A helical minibinder against an archaeal CBS domain-containing protein

The binder covered a largely helical surface of its target, an archaeal CBS domain-containing protein. Nonpolar side chains made up the middle of this surface, and charged ones lay around its edges. The starting design had 67 residues in three helices, with the second and third supplying most contacts. All structures and binding outcomes described here were computed, not measured.

Target sequence: MKVDQVMTKDVFVVRPDDTVAGAVKKLAEYGISGAPVVDHEGRLVGIITEADILNALKVKYKRLQMVYPSLSLVSVSFVETFDNKEAVEAFNEISTSMVSELMTKDVVTIENGSELGQVIQLMMDKKVNRIPVMEDGELVGIVSRADVMKGLASSEIVLKV

Starting binder sequence: SEHERQVREMRARYAEAARRDEGRDSEMDAAMVYVLRILLKSFERTGEPVYRERFLGLAAYYRRVHS

In silico complex, binder last:
């Protein structure tokens, strides 16, 4: 089974100069957790994922962890009464940032015509859930973990691991 | 368990925010509701306090400005 038999061909993409707010609104609308970032010339320049957004939010909030190492035990009332300004500031800073500032630039890709087993191996080895599919330097699809699972459910495939 | 109780509290607040966002036409508000969802999902999966902390701060703010 080949990657083009299971991949999404109508790929939703975002631009490097889109705002994160605009990009995540579209991710939510399409029910997806990541998108390739493609420049004005059609070149794949990155991928933006929920993990990128979460990492940015996590970095901005380390100060509370350093002051209160046991915050995992903190009640809702404590956080709400202590100071929620940092959460809003982090959100505003990230949401108004450009996609290019948060995206993963070292994008894991696979060539069109690859076997599904190669896709699975790459997802495991690189710990990624989405892989852009390329052909002659052009983005021609994206394959997700869900696409792989659907392909496996519709056929019997002997995986070489 | 404490984790399960915290997740239930966060789910209730997320559902409230998502309900208030229905029919609204604000890109920033929609982005905030999306961020609440991924923070909840990540706290549920990992238990890392930072995800809950960010969630609670944003959810409290969202409720205040859309009360």
């Amino acid at each position: 089974m080949k990657v083009d038999q299971v991949m999404t061909k109508d790929v939703f993409v975002v631009r490097p100069d889109d705002t994160v707010a605009g990009a995540v609104k579209k991710l939510a609308e399409y029910g997806i957790s990541g998108a390739p970032v493609v420049d004005h010339e059609g070149r794949l320049v990155g991928i933006i994922t929920e993990a990128d957004i979460l990492n940015a939010l996590k970095v901005k909030y380390k100060r509370l962890q350093m002051v209160y190492p046991s915050l995992s035990l903190v009640s809702v009332s404590f956080v709400e009464t202590f100071d929620n300004k940092e959460a809003v500031e982090a959100f505003n800073e990230i949401s108004t940032s450009m996609v290019s500032e948060l995206m993963t630039k070292d994008v894991v890709t696979i060539e069109n015509g690859s076997e599904l087993g190669q896709v699975i191996q790459l997802m495991m080895d690189k710990k990624v859930n989405r892989i852009p599919v390329m052909e002659d330097g052009e983005l021609v699809g994206i394959v997700s973990r869900a696409d792989v699972m659907k392909g496996l459910a519709s056929s019997e495939i002997v995986l070489k691991v | 368990s404490e984790h399960e109780r915290q997740v239930r509290e966060m789910r209730a607040r997320y559902a409230e925010a998502a309900r208030r966002d229905e029919g609204r036409d604000s890109e920033m508000d929609a982005a905030m509701v999306y961020v609440l969802r991924i923070l909840l999902k990540s706290f549920e999966r990992t238990g890392e306090p930072v995800y809950r902390e960010r969630f609670l701060g944003l959810a409290a703010y969202y409720r205040r400005v859309h009360s």

Each candidate carried one or more substitutions in the binder and was compared with the parent sequence, meaning the best design up to that point.

The first candidate was A31S/E53Y. Binder A31, in helix 2, had packed against target A21 and F91, and binder E53, in helix 3, against target Y61 and L71. Against the parent sequence, the predicted advantage went to the parent by a wide margin. The candidate had no reliable pose from which to read contacts. A serine hydroxyl may have suited its nonpolar surroundings poorly, or the tyrosine may have been too bulky; the two effects could not be separated.

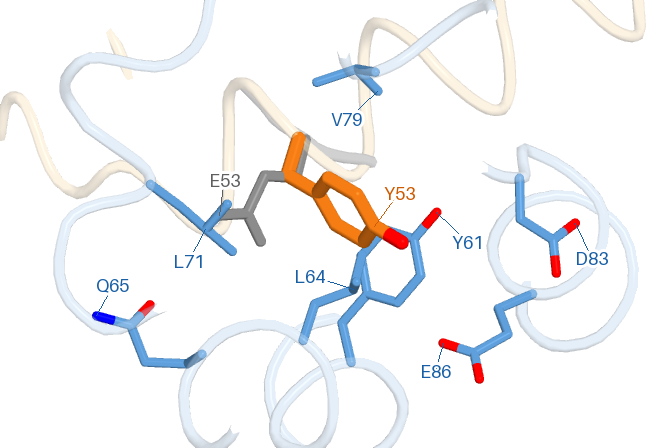
E53Y laid onto the parent's pose near target Y61, Q65 and L71, with the old side chain gray, the new one orange and target residues blue. Each close-up shows one of several predicted models, with close polar atoms joined by dashes; the text counts only contacts that most of the models share.

E27D/V50I/L58F altered three packing residues. Binder E27 had rested on target A21 and G22, V50 on target K58 and Y61, and L58 on target A87, V88 and F91. The computed call was worse, and the model could not place the candidate with confidence. Both helix 3 substitutions added bulk, so crowding was one possible cause.

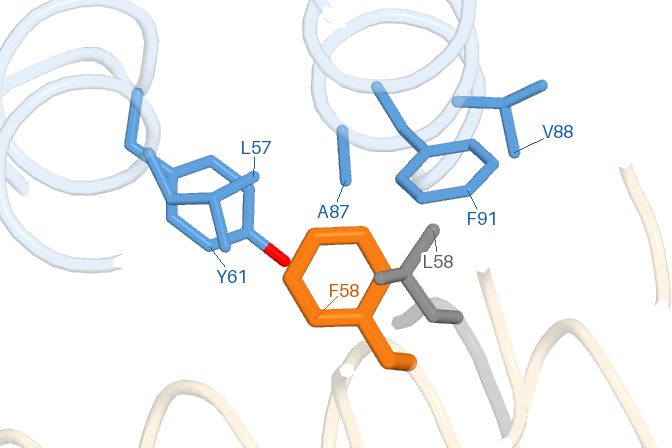
L58F beside target A87, V88 and F91.

E27M/V50L/E53K revisited the binder residues that touched target A21 and G22 (E27), K58 and Y61 (V50), and Y61 and L71 (E53). The model expected binding to fall. Again no dependable pose emerged. Removing two acidic groups and adding a basic one may have been unfavorable near the target's lysines, though no single substitution could be blamed.

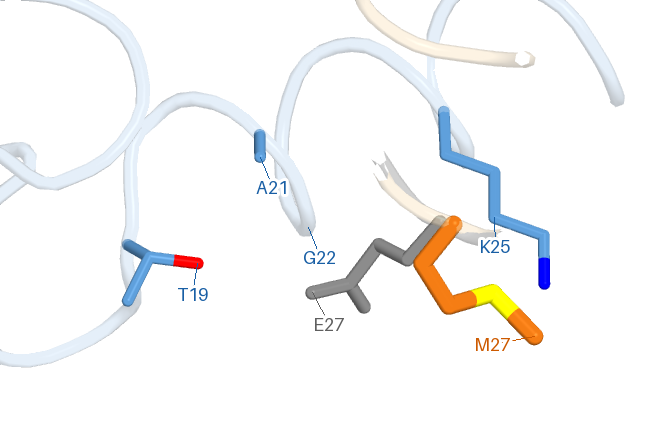
E27M laid onto the parent's pose near target A21, G22 and K25.

R13T/K41W replaced two basic residues. Binder R13, in helix 1, had formed a salt bridge with target E80, and binder K41, in helix 2, another with target E50. This variant was predicted to be a much weaker binder, and its placement was uncertain. Neither threonine nor tryptophan can pair charges with a glutamate, so losing both bridges was a plausible explanation.

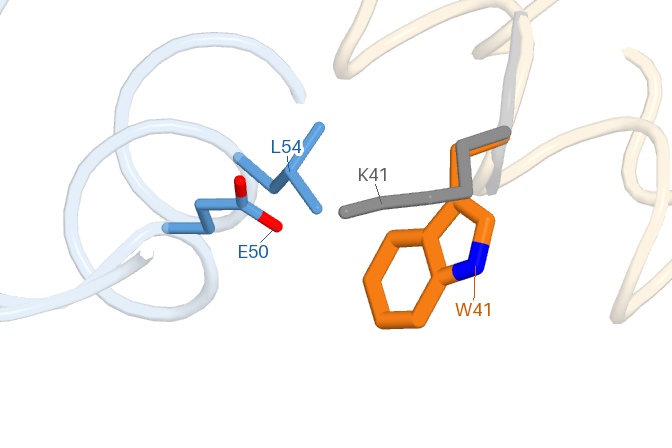
K41W laid onto the parent's pose near target E50 and L54.

E27D/L39I made two conservative substitutions in helix 2, where binder E27 had touched target A21 and G22 and binder L39 had touched target L57. The modelled comparison with the parent was about a tie. Binder D27 formed a salt bridge with target K25, as did binder D25, while I39 kept the contact with target L57. Preserving charge and nonpolar character apparently sufficed, which suggested that E27D was not by itself the trouble in the second candidate. The starting design remained the parent.

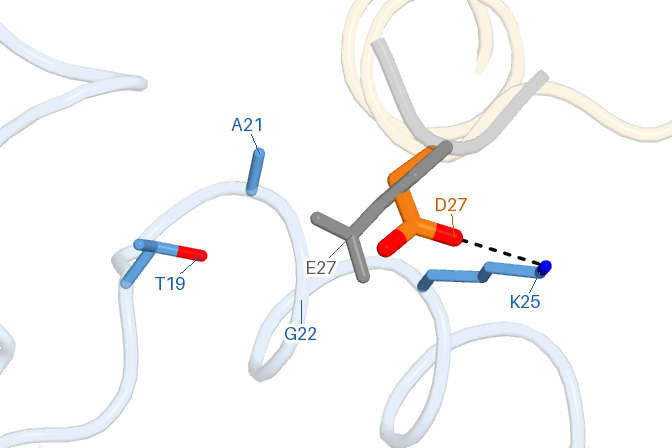
E27D beside target A21, G22 and K25.

Y34K/I38M changed the middle of helix 2. Binder Y34 had packed on target V24 and A28 and hydrogen-bonded to target E50, while binder I38 had lain against target E50, I53 and L54. The prediction came out far worse, with no trustworthy pose. Exchanging a ring and a branched side chain for two flexible chains, one of them charged, probably weakened the packing.

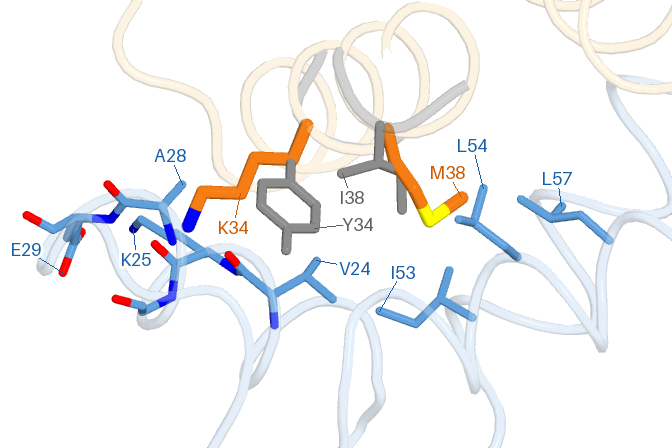
Y34K/I38M laid onto the parent's pose near target V24, A28, I53 and L54.

In M32L/E53Q, the outgoing binder methionine had touched target F91, and the glutamate had touched target Y61 and L71. The model expected binding to rise. Binder L32 retained the contact with target F91, and Q53 both packed on and hydrogen-bonded to target Y61. Elsewhere, binder D25 gained a salt bridge with target K25, and binder Y34 gained packing on target E50. The neutral amide may have suited the tyrosine better, or leucine may have packed with less loss of flexibility than methionine. Both substitutions were carried forward in the new parent sequence.

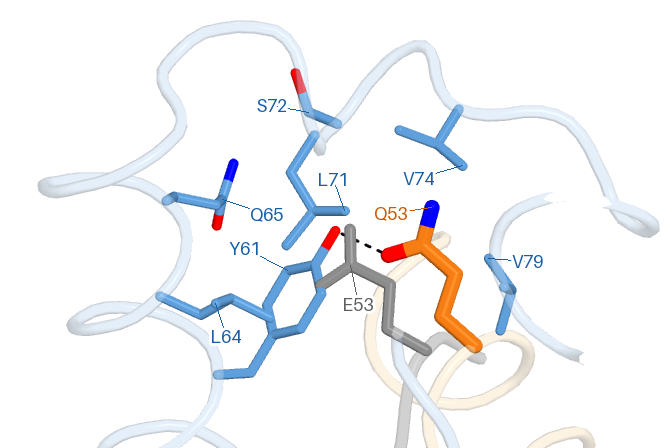
E53Q beside target Y61, Q65 and L71.

Y34F removed just the hydroxyl from a binder residue that had packed on target V24, A28 and E50 and hydrogen-bonded to that glutamate. As a variant of the parent, it was a weaker binder in the prediction. The phenylalanine kept those packing partners and added target L27, but could not make the hydrogen bond. Since this substitution stood alone, the hydroxyl appeared useful in this parent.

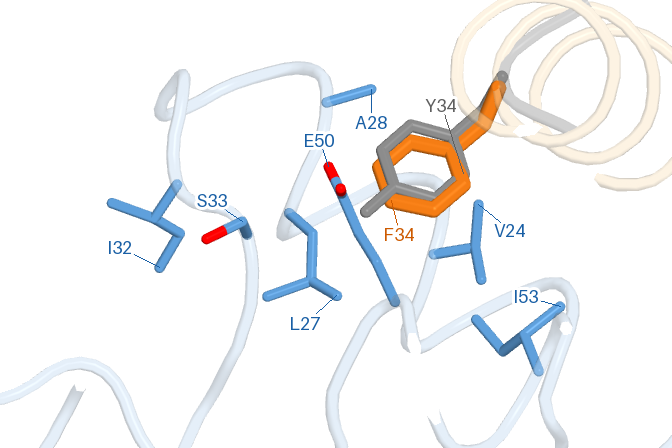
Y34F beside target V24, L27, A28 and E50.

Y51F made the same chemical substitution in helix 3, where binder Y51 had packed on target L54. Predicted binding was roughly level with that of the parent, which was retained. The new ring still met target L54, although binder A30 lost its contact with target K25. This tyrosine had made no hydrogen bond to the target, which probably explained why its hydroxyl was dispensable.

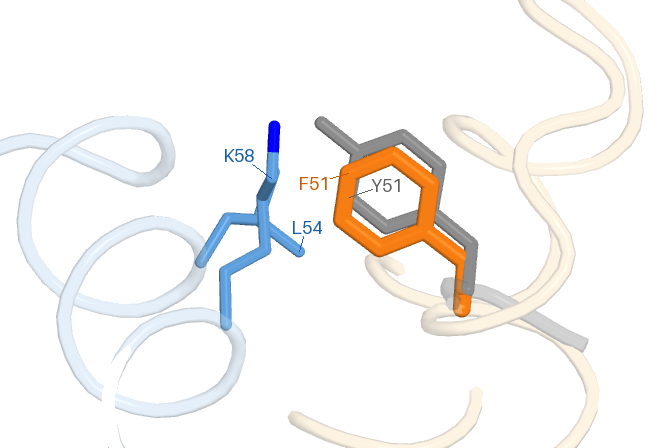
Y51F beside target L54 and K58.

A12E/Y34F/A60G combined the substitution at binder Y34, the neighbor of target V24, A28 and E50, with substitutions at two alanines that had no steady target contact in this parent. The model's call was worse. Binder E12 and G60 made no lasting contact either, and F34 again added target L27 while losing the hydrogen bond. The result agreed with Y34F alone, although glycine might also have loosened helix 3.

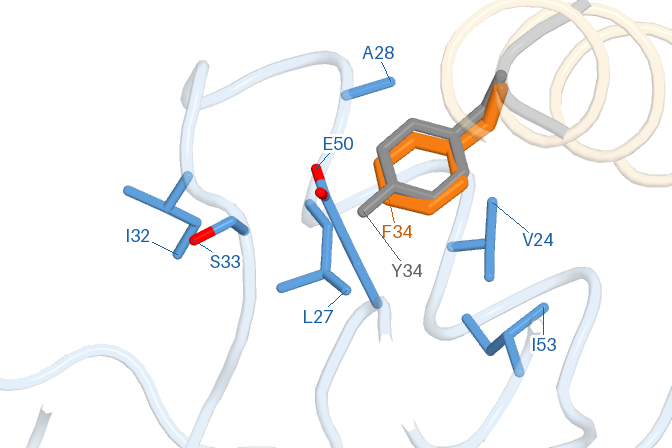
Y34F, from A12E/Y34F/A60G, beside target V24, L27, A28 and E50.

Next came D21H/V35F/R63L. Binder V35, in helix 2, had touched only target F91, and neither D21 nor R63 had made steady contact with the target. The model expected binding to rise sharply. Binder F35 reached target I53, L57, F91 and I94, while H21 and L63 still had no regular partners. The ring probably filled a nonpolar hollow that valine had left partly empty, although no candidate tested it alone. Binder Y51 also gained contact with target K58. Binder Y34 lost both its packing and its hydrogen bond with target E50, so that bond was evidently not essential. This candidate, with all three substitutions, became the parent sequence.

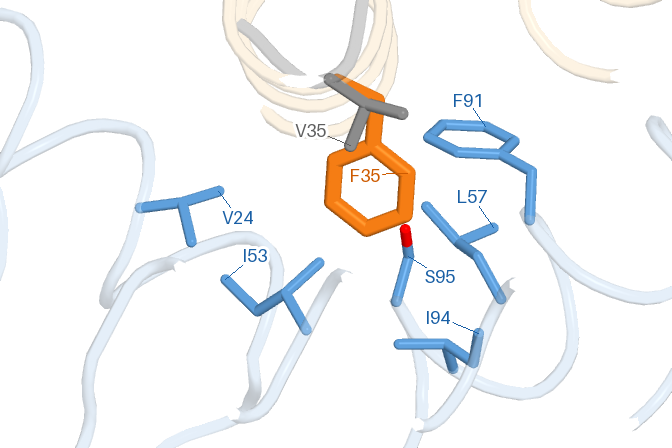
V35F among target I53, L57, F91 and I94.

E27Q/L39Y/V50E acted on both main helices. In the current parent, binder E27 had packed on target G22 and K25, L39 on target L57, and V50 on target K58 and Y61. The candidate was modelled as a much weaker binder. Binder Q27 touched target A21 and G22, Y39 kept target L57 and added packing and a hydrogen bond with target Y61, and the new glutamate paired with target R63. However, the valine's packing disappeared, along with the contact of binder S42 with target L54 and the bridge from binder E48 to target K58. The new polar interactions apparently did not repay that disruption.

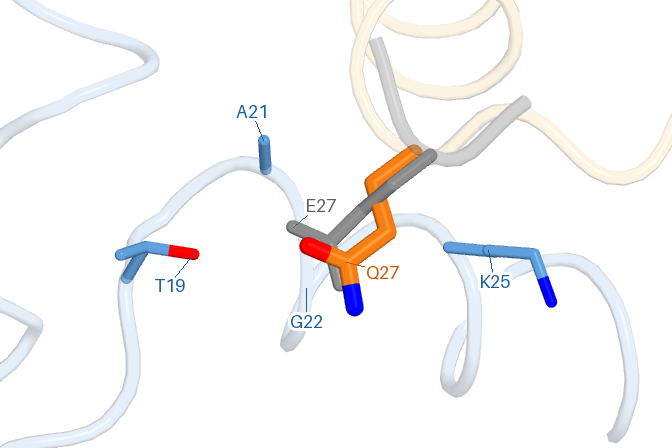
E27Q, from E27Q/L39Y/V50E, beside target A21, G22 and K25.

L32K/F35L/I38Y changed three residues along helix 2. Binder L32 had touched target F91, F35 had touched target I53, L57, F91 and I94, and I38 had touched target E50, I53 and L54. The computed advantage lay heavily with the parent, and the candidate found no convincing pose. A charge beside target F91, a smaller residue in the hollow and a bulky replacement for isoleucine could each have spoiled the fit.

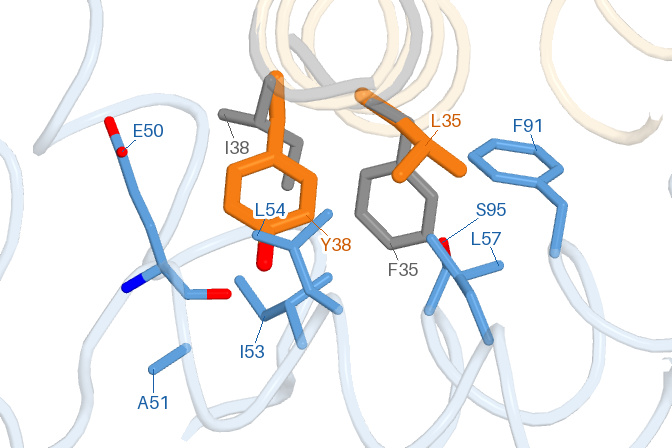
F35L/I38Y laid onto the parent's pose near target I53, L54, L57 and F91.

Y51N/L58A shortened two side chains in helix 3. Binder Y51 had packed on target L54 and K58, and binder L58 on target A87, V88 and F91. The predicted verdict was worse. The asparagine only grazed the tyrosine's former partners, and the alanine kept just target F91. Binder M28 and A31 also lost contact with that phenylalanine. Despite a few contacts gained elsewhere, the smaller side chains probably left too much nonpolar surface uncovered.

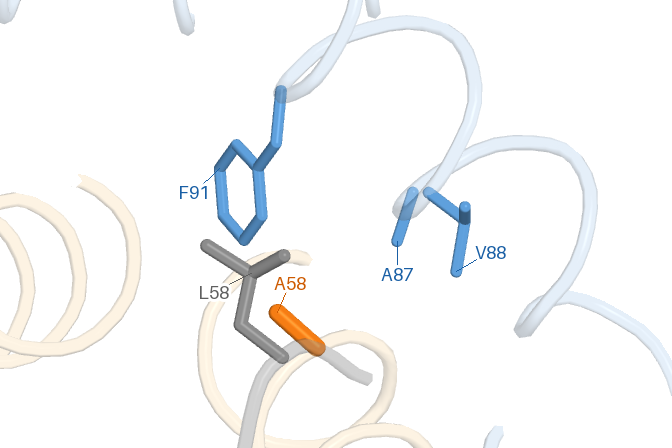
L58A beside target A87, V88 and F91.

E27Q was then tested by itself, replacing the binder glutamate that lay against target G22 and K25. The model expected binding to fall. The glutamine kept both contacts and added target A21, but the bridge between binder R37 and target E50 was lost. A negative charge near target K25 may have mattered, which would fit the earlier tolerance of aspartate. The local contacts did not explain the loss of the more distant bridge.

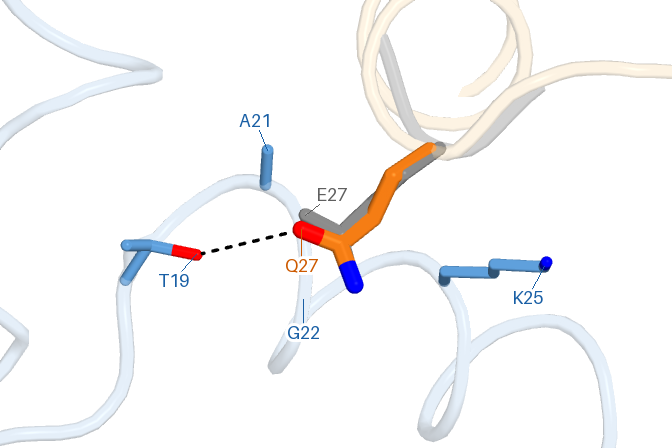
E27Q as a single substitution beside target A21, G22 and K25.

R54I replaced a well-connected arginine in binder helix 3. It had packed on target K60, Y61 and A87, hydrogen-bonded to the backbone of target K60 and formed a salt bridge with target D83. The variant was predicted to be a stronger binder than its parent. Binder I54 packed on target L57 and Y61. Binder F35 gained target V20 and binder V50 gained target K62, although binder S42 lost target L54 and binder E9 came close to the like-charged target E80. A compact nonpolar residue probably suited this site better, because burying arginine costs favorable interactions with water. The substitution was kept.

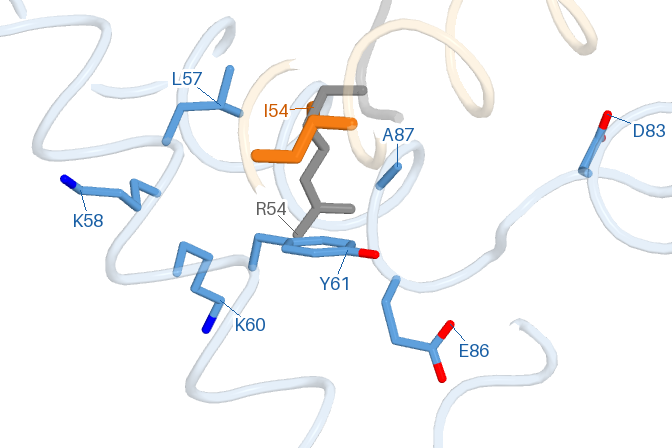
R54I beside target L57, K60, Y61, D83 and A87.

The best design overall therefore carried D21H/M32L/V35F/E53Q/R54I/R63L. It had a confidently modelled interface and was predicted to bind far better than the starting design.

Final binder sequence: SEHERQVREMRARYAEAARRHEGRDSEMDAALVYFLRILLKSFERTGEPVYRQIFLGLAAYYLRVHS

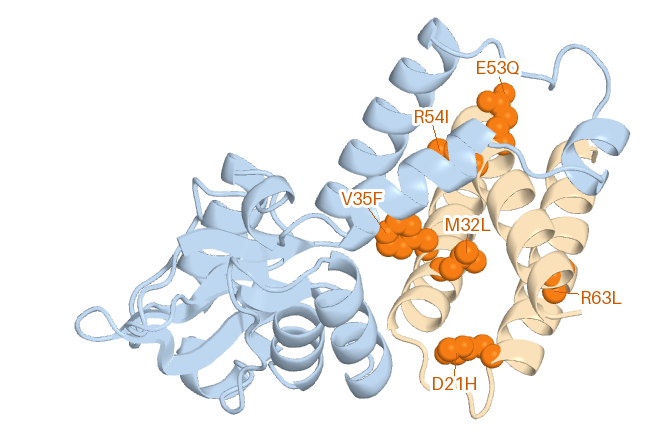
The whole final complex, with the target pale blue, the binder pale orange and side chains that differ from the start shown as orange spheres.

The predictions favored a binder that filled the target's nonpolar center closely. That meant phenylalanine at binder position 35 against target V20, I53, L57, F91 and I94, and isoleucine at binder position 54 against target L57 and Y61. Around them, the favored designs had A31, L32 and L58 on target F91, I38 and L39 on target L54, and V50 and Q53 on target Y61. Binder position 51 accepted either tyrosine or phenylalanine, whereas position 34 preferred tyrosine where they were compared. At the edges, the predictions favored an acidic residue at binder position 27 near target K25, and the best design kept the bridges from binder R13 to target E80, R37 and K41 to target E50, and E48 to target K58. They disfavored candidates that put charges into nonpolar sites, shrank binder residues 51 and 58, or removed the charges at the edges. Most of those warnings came from combined substitutions, so they were less certain for any one position.